The surface that this binder covered was mostly helical, a patch of small and oily side chains with charged residues and loops at its edge. It belonged to an HPr family phosphocarrier protein from an Oscillospiraceae bacterium, and the binder was a nanobody.

Here is the target sequence: MICNNKYLYKIELVTAADVLEFVRIATKCGYPVTLVNGNRRLNAKSILGVSMARAAWDEMYVETDFNCYFEFEKFIR

And here is the starting nanobody: QVQLVETGGGSVQAGDSLTLSCAASERISNDYLIGWYRQVPGKEREPVAALLLEIDFPNYADSVEGRFTISRDNAKNTMYLRMSSLKPEDTAVYYCAAYLQSRRGRKKQYWGQGTQVTVSS

We number residues sequentially along each chain, without an antibody numbering scheme. All structures and binding effects were calculated, and only experiments could confirm them. Each mutant was built on the best design so far, the incumbent, and compared with it.

The first mutant, Glu54Leu in CDR2, was predicted to be severely damaging. The glutamate had rested on the target's Ala16, hydrogen-bonded to its backbone and formed a salt bridge with the target's Arg54. Leucine could supply neither polar interaction, which may explain why the mutant had no reliable pose.

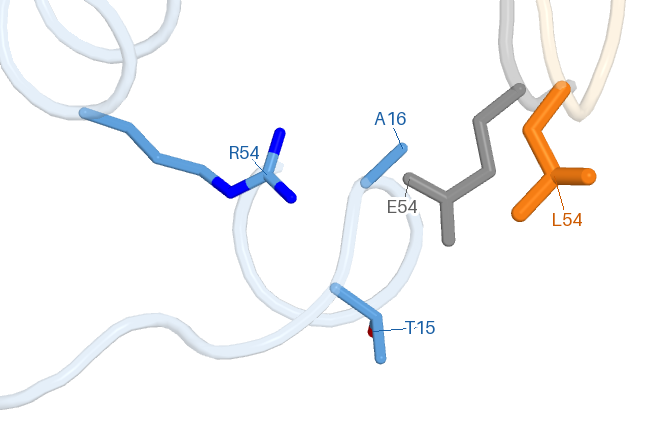
Glu54Leu near the target's Thr15, Ala16 and Arg54, with the old side chain gray, the new one orange and target residues blue. Throughout, dashed lines are the polar contacts of just the one model drawn; only those that persist from model to model count as bonds in the text.

Next door, Ile55Asn was expected to reduce affinity sharply. Isoleucine had lain against the target's Ala16 and Leu20. The mutant could not be placed with confidence, and a polar amide was presumably a poor partner for that oily spot.

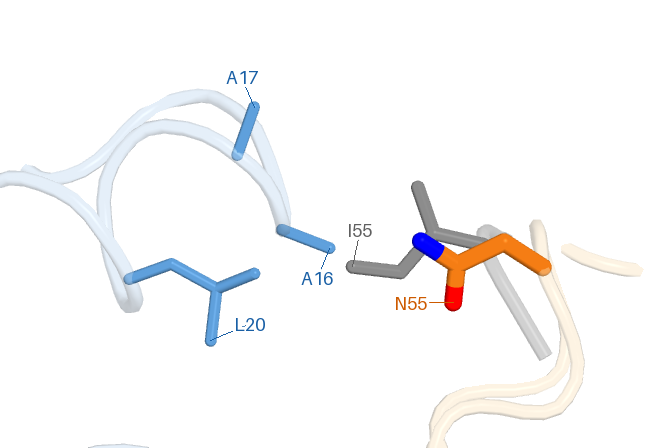
Ile55Asn, laid onto the earlier pose, with the target's Ala16, Ala17 and Leu20.

With Leu33Arg in CDR1 and Ala50Gly in CDR2 together, predicted affinity was far lower. The leucine had covered the target's Ser51, Met52 and Ala55, while the alanine only grazed its Leu48 and Met52. No convincing complex emerged. Burying a charge could have been costly, but so could loosening the backbone with glycine.

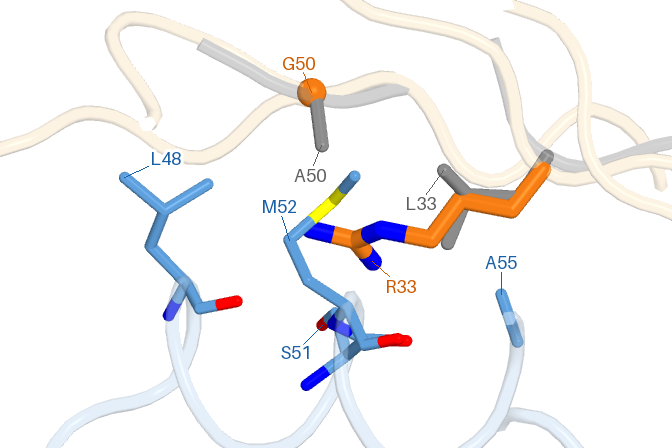
Leu33Arg and Ala50Gly, laid onto the earlier pose, with the target's Leu48, Ser51, Met52 and Ala55.

Phe57Pro, in CDR2, was expected to be a much weaker binder. The aromatic ring had leaned on the target's Leu20 and Ile47. Proline removed that ring and restricted the backbone, and either change might have left the pose as uncertain as it was.

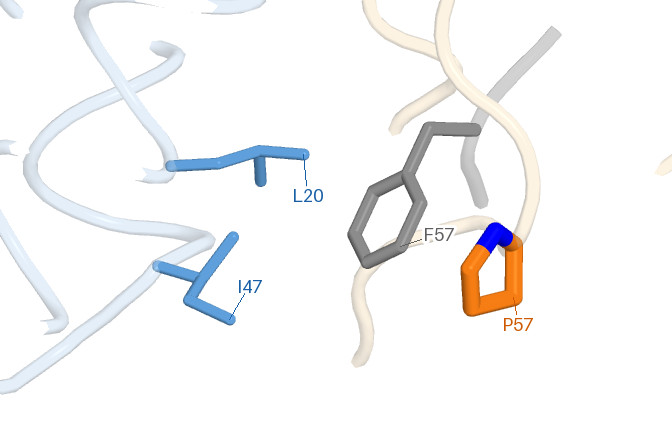
Phe57Pro, laid onto the earlier pose, with the target's Leu20 and Ile47.

In CDR3, Lys107Arg was predicted to be tolerated, with no real change. Lysine had hydrogen-bonded to the target backbone at Arg54 and Trp57. Arginine kept the Trp57 bond and traded the other for a salt bridge with the target's Asp58, apparently an even exchange. The incumbent kept its lysine.

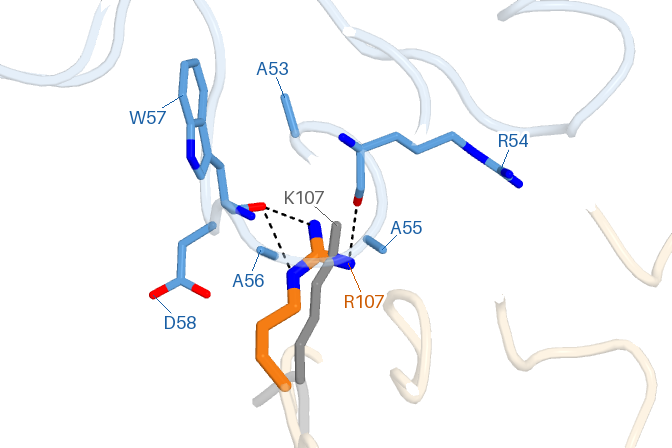
Lys107Arg beside the target's stretch from Ala53 to Asp58.

Pairing Phe57Ala with Arg104Tyr was predicted to be damaging, and left no dependable pose. Alanine was probably too short to reach the target's Leu20 and Ile47. The CDR3 arginine had made no lasting target contact, though this mutant alone could not separate the edits.

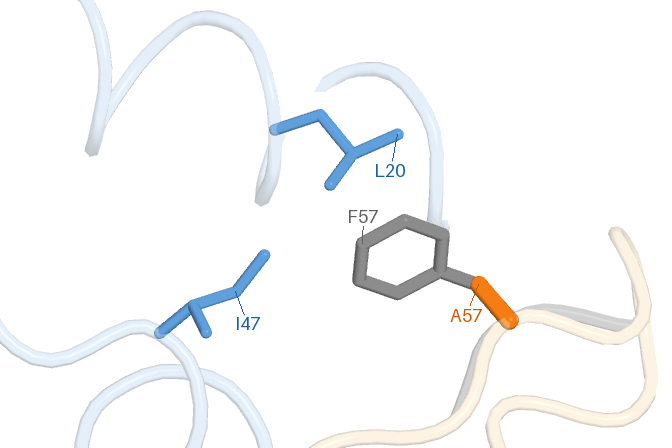
Phe57Ala with the target's Leu20 and Ile47.

Phe57Val also had lower predicted affinity, and its placement was unresolved. Valine was still hydrophobic, so the ring's hold on the target's Leu20 and Ile47 seemed to depend on size or shape as well.

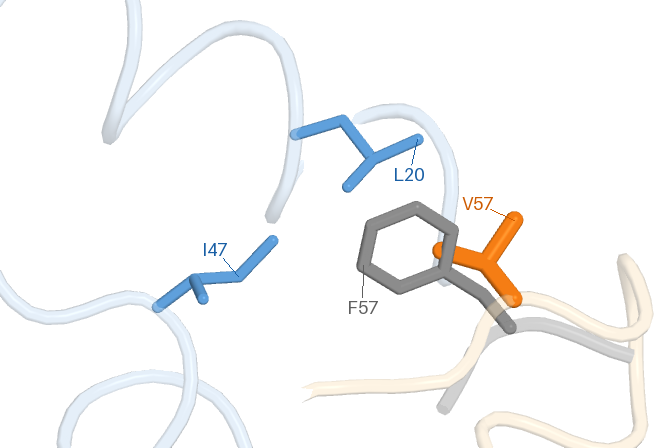
Phe57Val with the target's Leu20 and Ile47.

Glu54Phe was expected to reduce affinity greatly. Like leucine, phenylalanine could neither hydrogen-bond to the target's Ala16 backbone nor pair with its Arg54, and again no trustworthy pose was found.

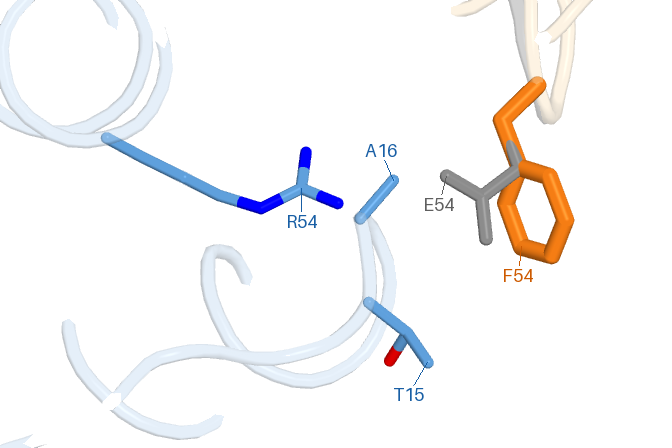
Glu54Phe, laid onto the earlier pose, with the target's Thr15, Ala16 and Arg54.

Glu54Trp combined with Asn59Ser was predicted to be highly damaging. Besides the glutamate, this removed a CDR2 asparagine that had touched the target's Ile47 and Leu48 and hydrogen-bonded to the Leu48 backbone. The pose was unreliable. The result fitted the earlier substitutions of that glutamate, but serine's share remained unknown.

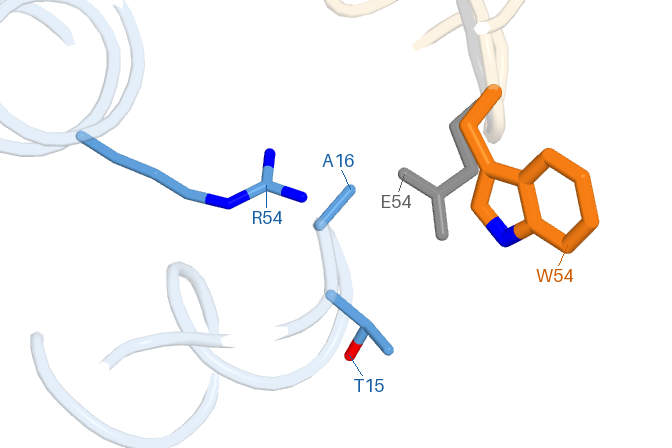
Glu54Trp, laid onto the earlier pose, with the target's Thr15, Ala16 and Arg54.

Phe57Gly was expected to be a weaker binder. Glycine offered no side chain to the target's Leu20 and Ile47, and the mutant had no secure placement. Every replacement here had been smaller than phenylalanine, suggesting that its bulk mattered.

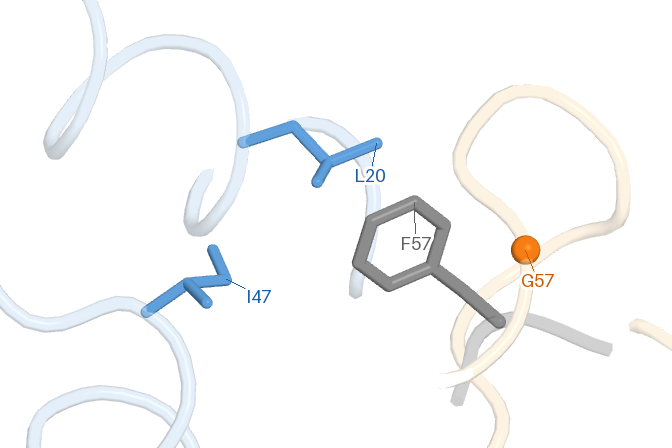
Phe57Gly with the target's Leu20 and Ile47.

On its own, Arg104Tyr left predicted affinity essentially unchanged. Neither side chain held a steady target contact, although the binder's Lys107 now rested on the target's Trp57. This pointed to Phe57Ala as the liability in the earlier pair. The starting design remained the incumbent.

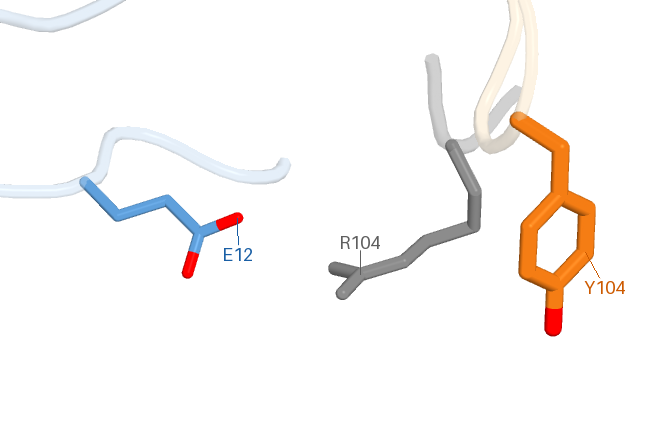
Arg104Tyr with the target's Glu12.

Leu52Glu, in CDR2, was predicted to be advantageous. Leucine had simply packed against the target's Ala16. Glutamate kept that contact, hydrogen-bonded to the target's Ser51 and took over the salt bridge to its Arg54 from the binder's Glu54. It seemed to satisfy polar groups that leucine could not, and this mutant became the incumbent.

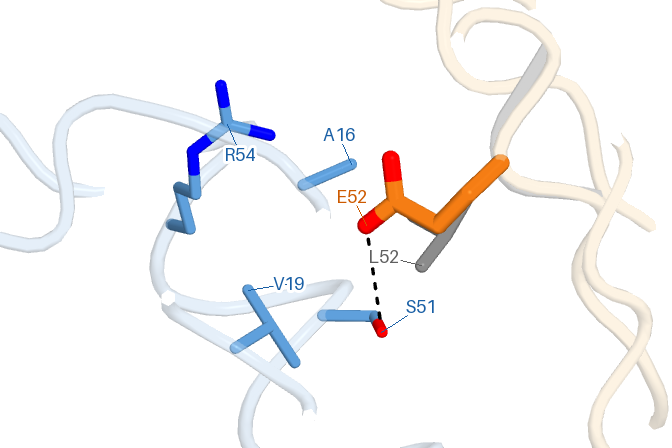
Leu52Glu with the target's Ala16, Val19, Ser51 and Arg54.

Leu33Pro was expected to enhance affinity, and was carried forward too. Of the target's Ser51, Met52 and Ala55, proline touched only the last, but its neighbors shifted. The binder's Tyr32 met that alanine, while its Asp31 backbone and Glu54 side chain engaged the target's Arg54. The binder's Gln101 and Lys107 lost hydrogen bonds to that arginine. Proline may have held CDR1 in a better-fitting shape.

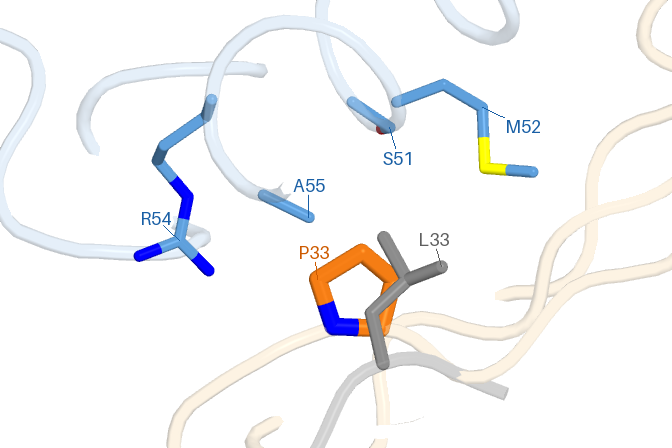
Leu33Pro with the target's Ser51, Met52, Arg54 and Ala55.

With Pro33Ile, predicted affinity was much lower. Isoleucine still touched the target's Ala55, but the binder's Asp31 and Tyr32 lost the contacts they had gained, and its Glu54 no longer packed on the target's Ala16. New CDR3 contacts apparently did not compensate. This supported the idea that loop shape counted for more here than hydrophobic bulk.

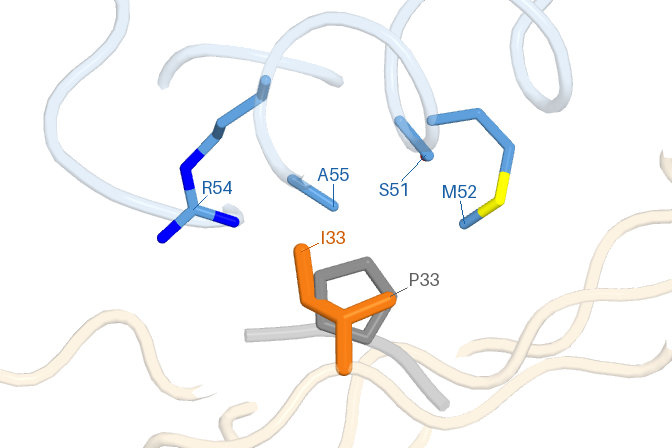
Pro33Ile with the target's Ser51, Met52, Arg54 and Ala55.

Asn59Trp was expected to be a far weaker binder. Tryptophan kept contact with the target's Ile47 and Leu48 and reached its Leu20, but gave up the hydrogen bond to the Leu48 backbone. The binder's Ile55 and Phe57 both came off that Leu20, so the large ring probably displaced useful neighbors.

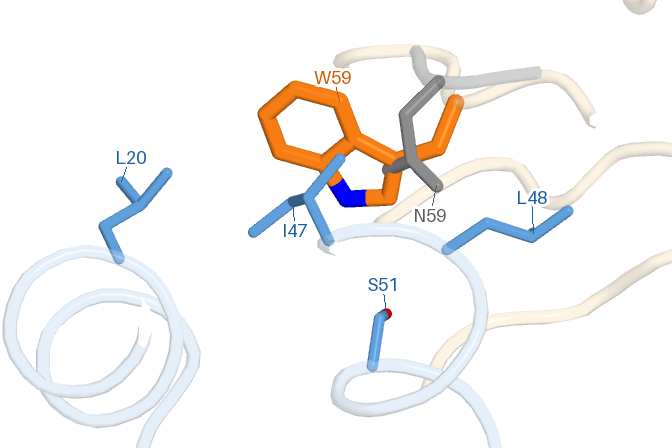
Asn59Trp with the target's Leu20, Ile47, Leu48 and Ser51.

Together, Tyr32Arg in CDR1 and Tyr99Lys in CDR3 were predicted to be advantageous, giving a new incumbent. The binder's Tyr99 had packed on the target's Ala55 and hydrogen-bonded to its backbone. Lysine instead bonded to the target's Trp57 backbone and formed a salt bridge with its Asp58. The binder's Arg32 gave up tyrosine's packing on the target's Arg54 and Ala55 and sat near that arginine, like charge beside like. Lysine looked the likelier contributor, but neither edit was tested alone. Elsewhere, the binder's Glu54 lost its salt bridge, its Asn59 lost its hydrogen bond, and its Ile55 left the target's Leu20, so those interactions appeared dispensable in this setting.

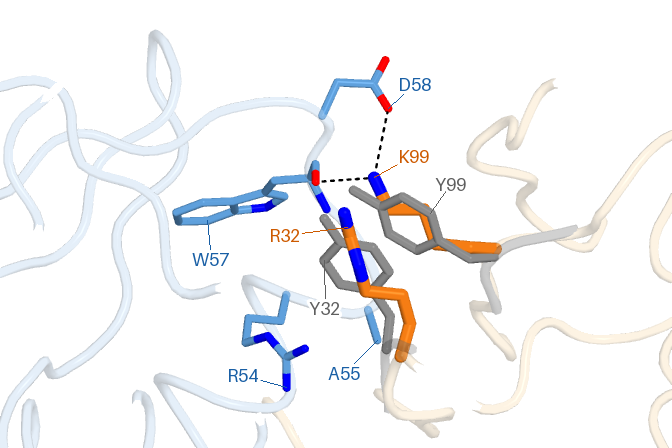
Tyr99Lys and Tyr32Arg, with the old binder laid onto the new pose, beside the target's Arg54, Ala55, Trp57 and Asp58.

Ala50Ser was expected to reduce affinity substantially. Alanine had rested against the target's Ser51. Serine hydrogen-bonded to it and touched the target's Met52, while the binder's Ala97 lost contact with the target's Ala56. These contacts did not readily explain so large a drop, though burying a hydroxyl can cost more than a hydrogen bond repays.

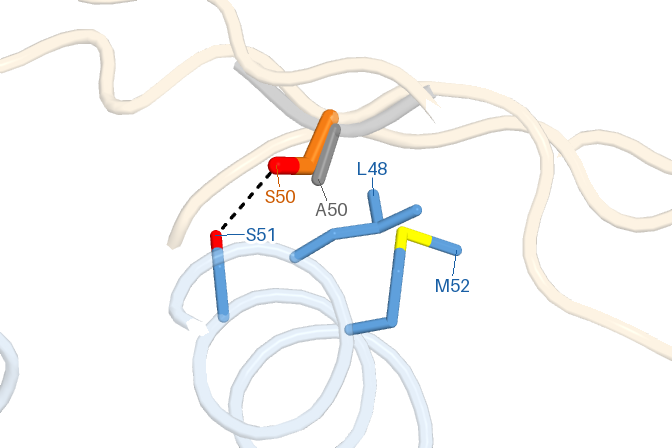
Ala50Ser with the target's Leu48, Ser51 and Met52.

Gln109Leu, in CDR3, was predicted to be very damaging. Glutamine had lain along the target's Ala56, Trp57 and Asp58, hydrogen-bonding to their backbone. Leucine retained only packing on Ala56. The binder's Tyr37 gained contacts, but they seemed a poor substitute for an amide suited to that exposed backbone.

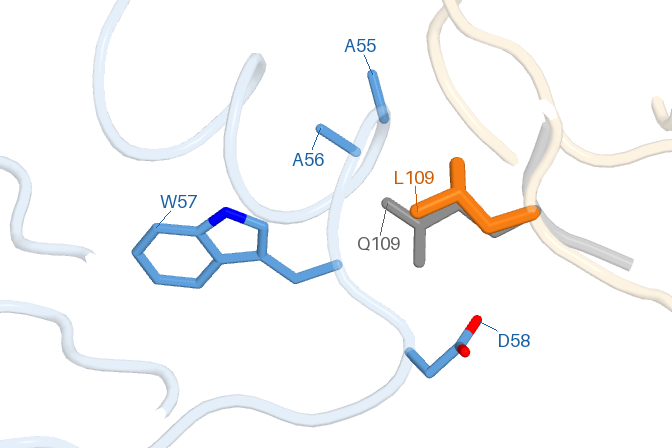
Gln109Leu with the target's Ala55, Ala56, Trp57 and Asp58.

The best design overall therefore carried Tyr32Arg, Leu33Pro, Leu52Glu and Tyr99Lys. Its predicted affinity was far higher than that of the start, although the modelled interface was only moderately confident.

Here is its sequence: QVQLVETGGGSVQAGDSLTLSCAASERISNDRPIGWYRQVPGKEREPVAALELEIDFPNYADSVEGRFTISRDNAKNTMYLRMSSLKPEDTAVYYCAAKLQSRRGRKKQYWGQGTQVTVSS

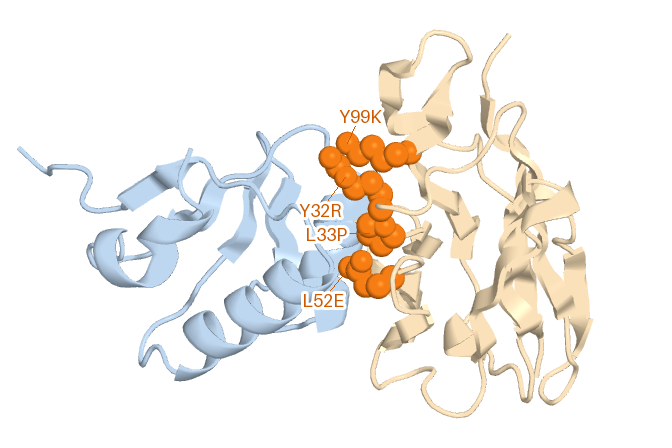
The final complex, with the target pale blue, the binder pale orange and side chains that differ from the start as orange spheres.

So what did this target want from a binder? Over its oily surface, the predictions favored hydrophobic partners: the binder's Phe57 on the target's Leu20 and Ile47, and its Ile55 on the target's Ala16. The framework helped, with the binder's Tyr37 and Pro47 covering the target's Met52. Compact residues suited the middle, with proline at binder position 33 and alanine at 50.

At the polar sites, the predictions favored glutamate at binder position 52 for the target's Ser51 and Arg54, and at binder position 54 for the target's Ala16 backbone. The target's Ala56 to Asp58 stretch was matched by the binder's Gln109 and by its Lys99, which was tested only alongside Arg32. The edits to avoid were those that made binder positions 54 or 109 hydrophobic, made 50 or 55 polar, shrank 57, crowded 59, or replaced the proline at 33 with a branched side chain.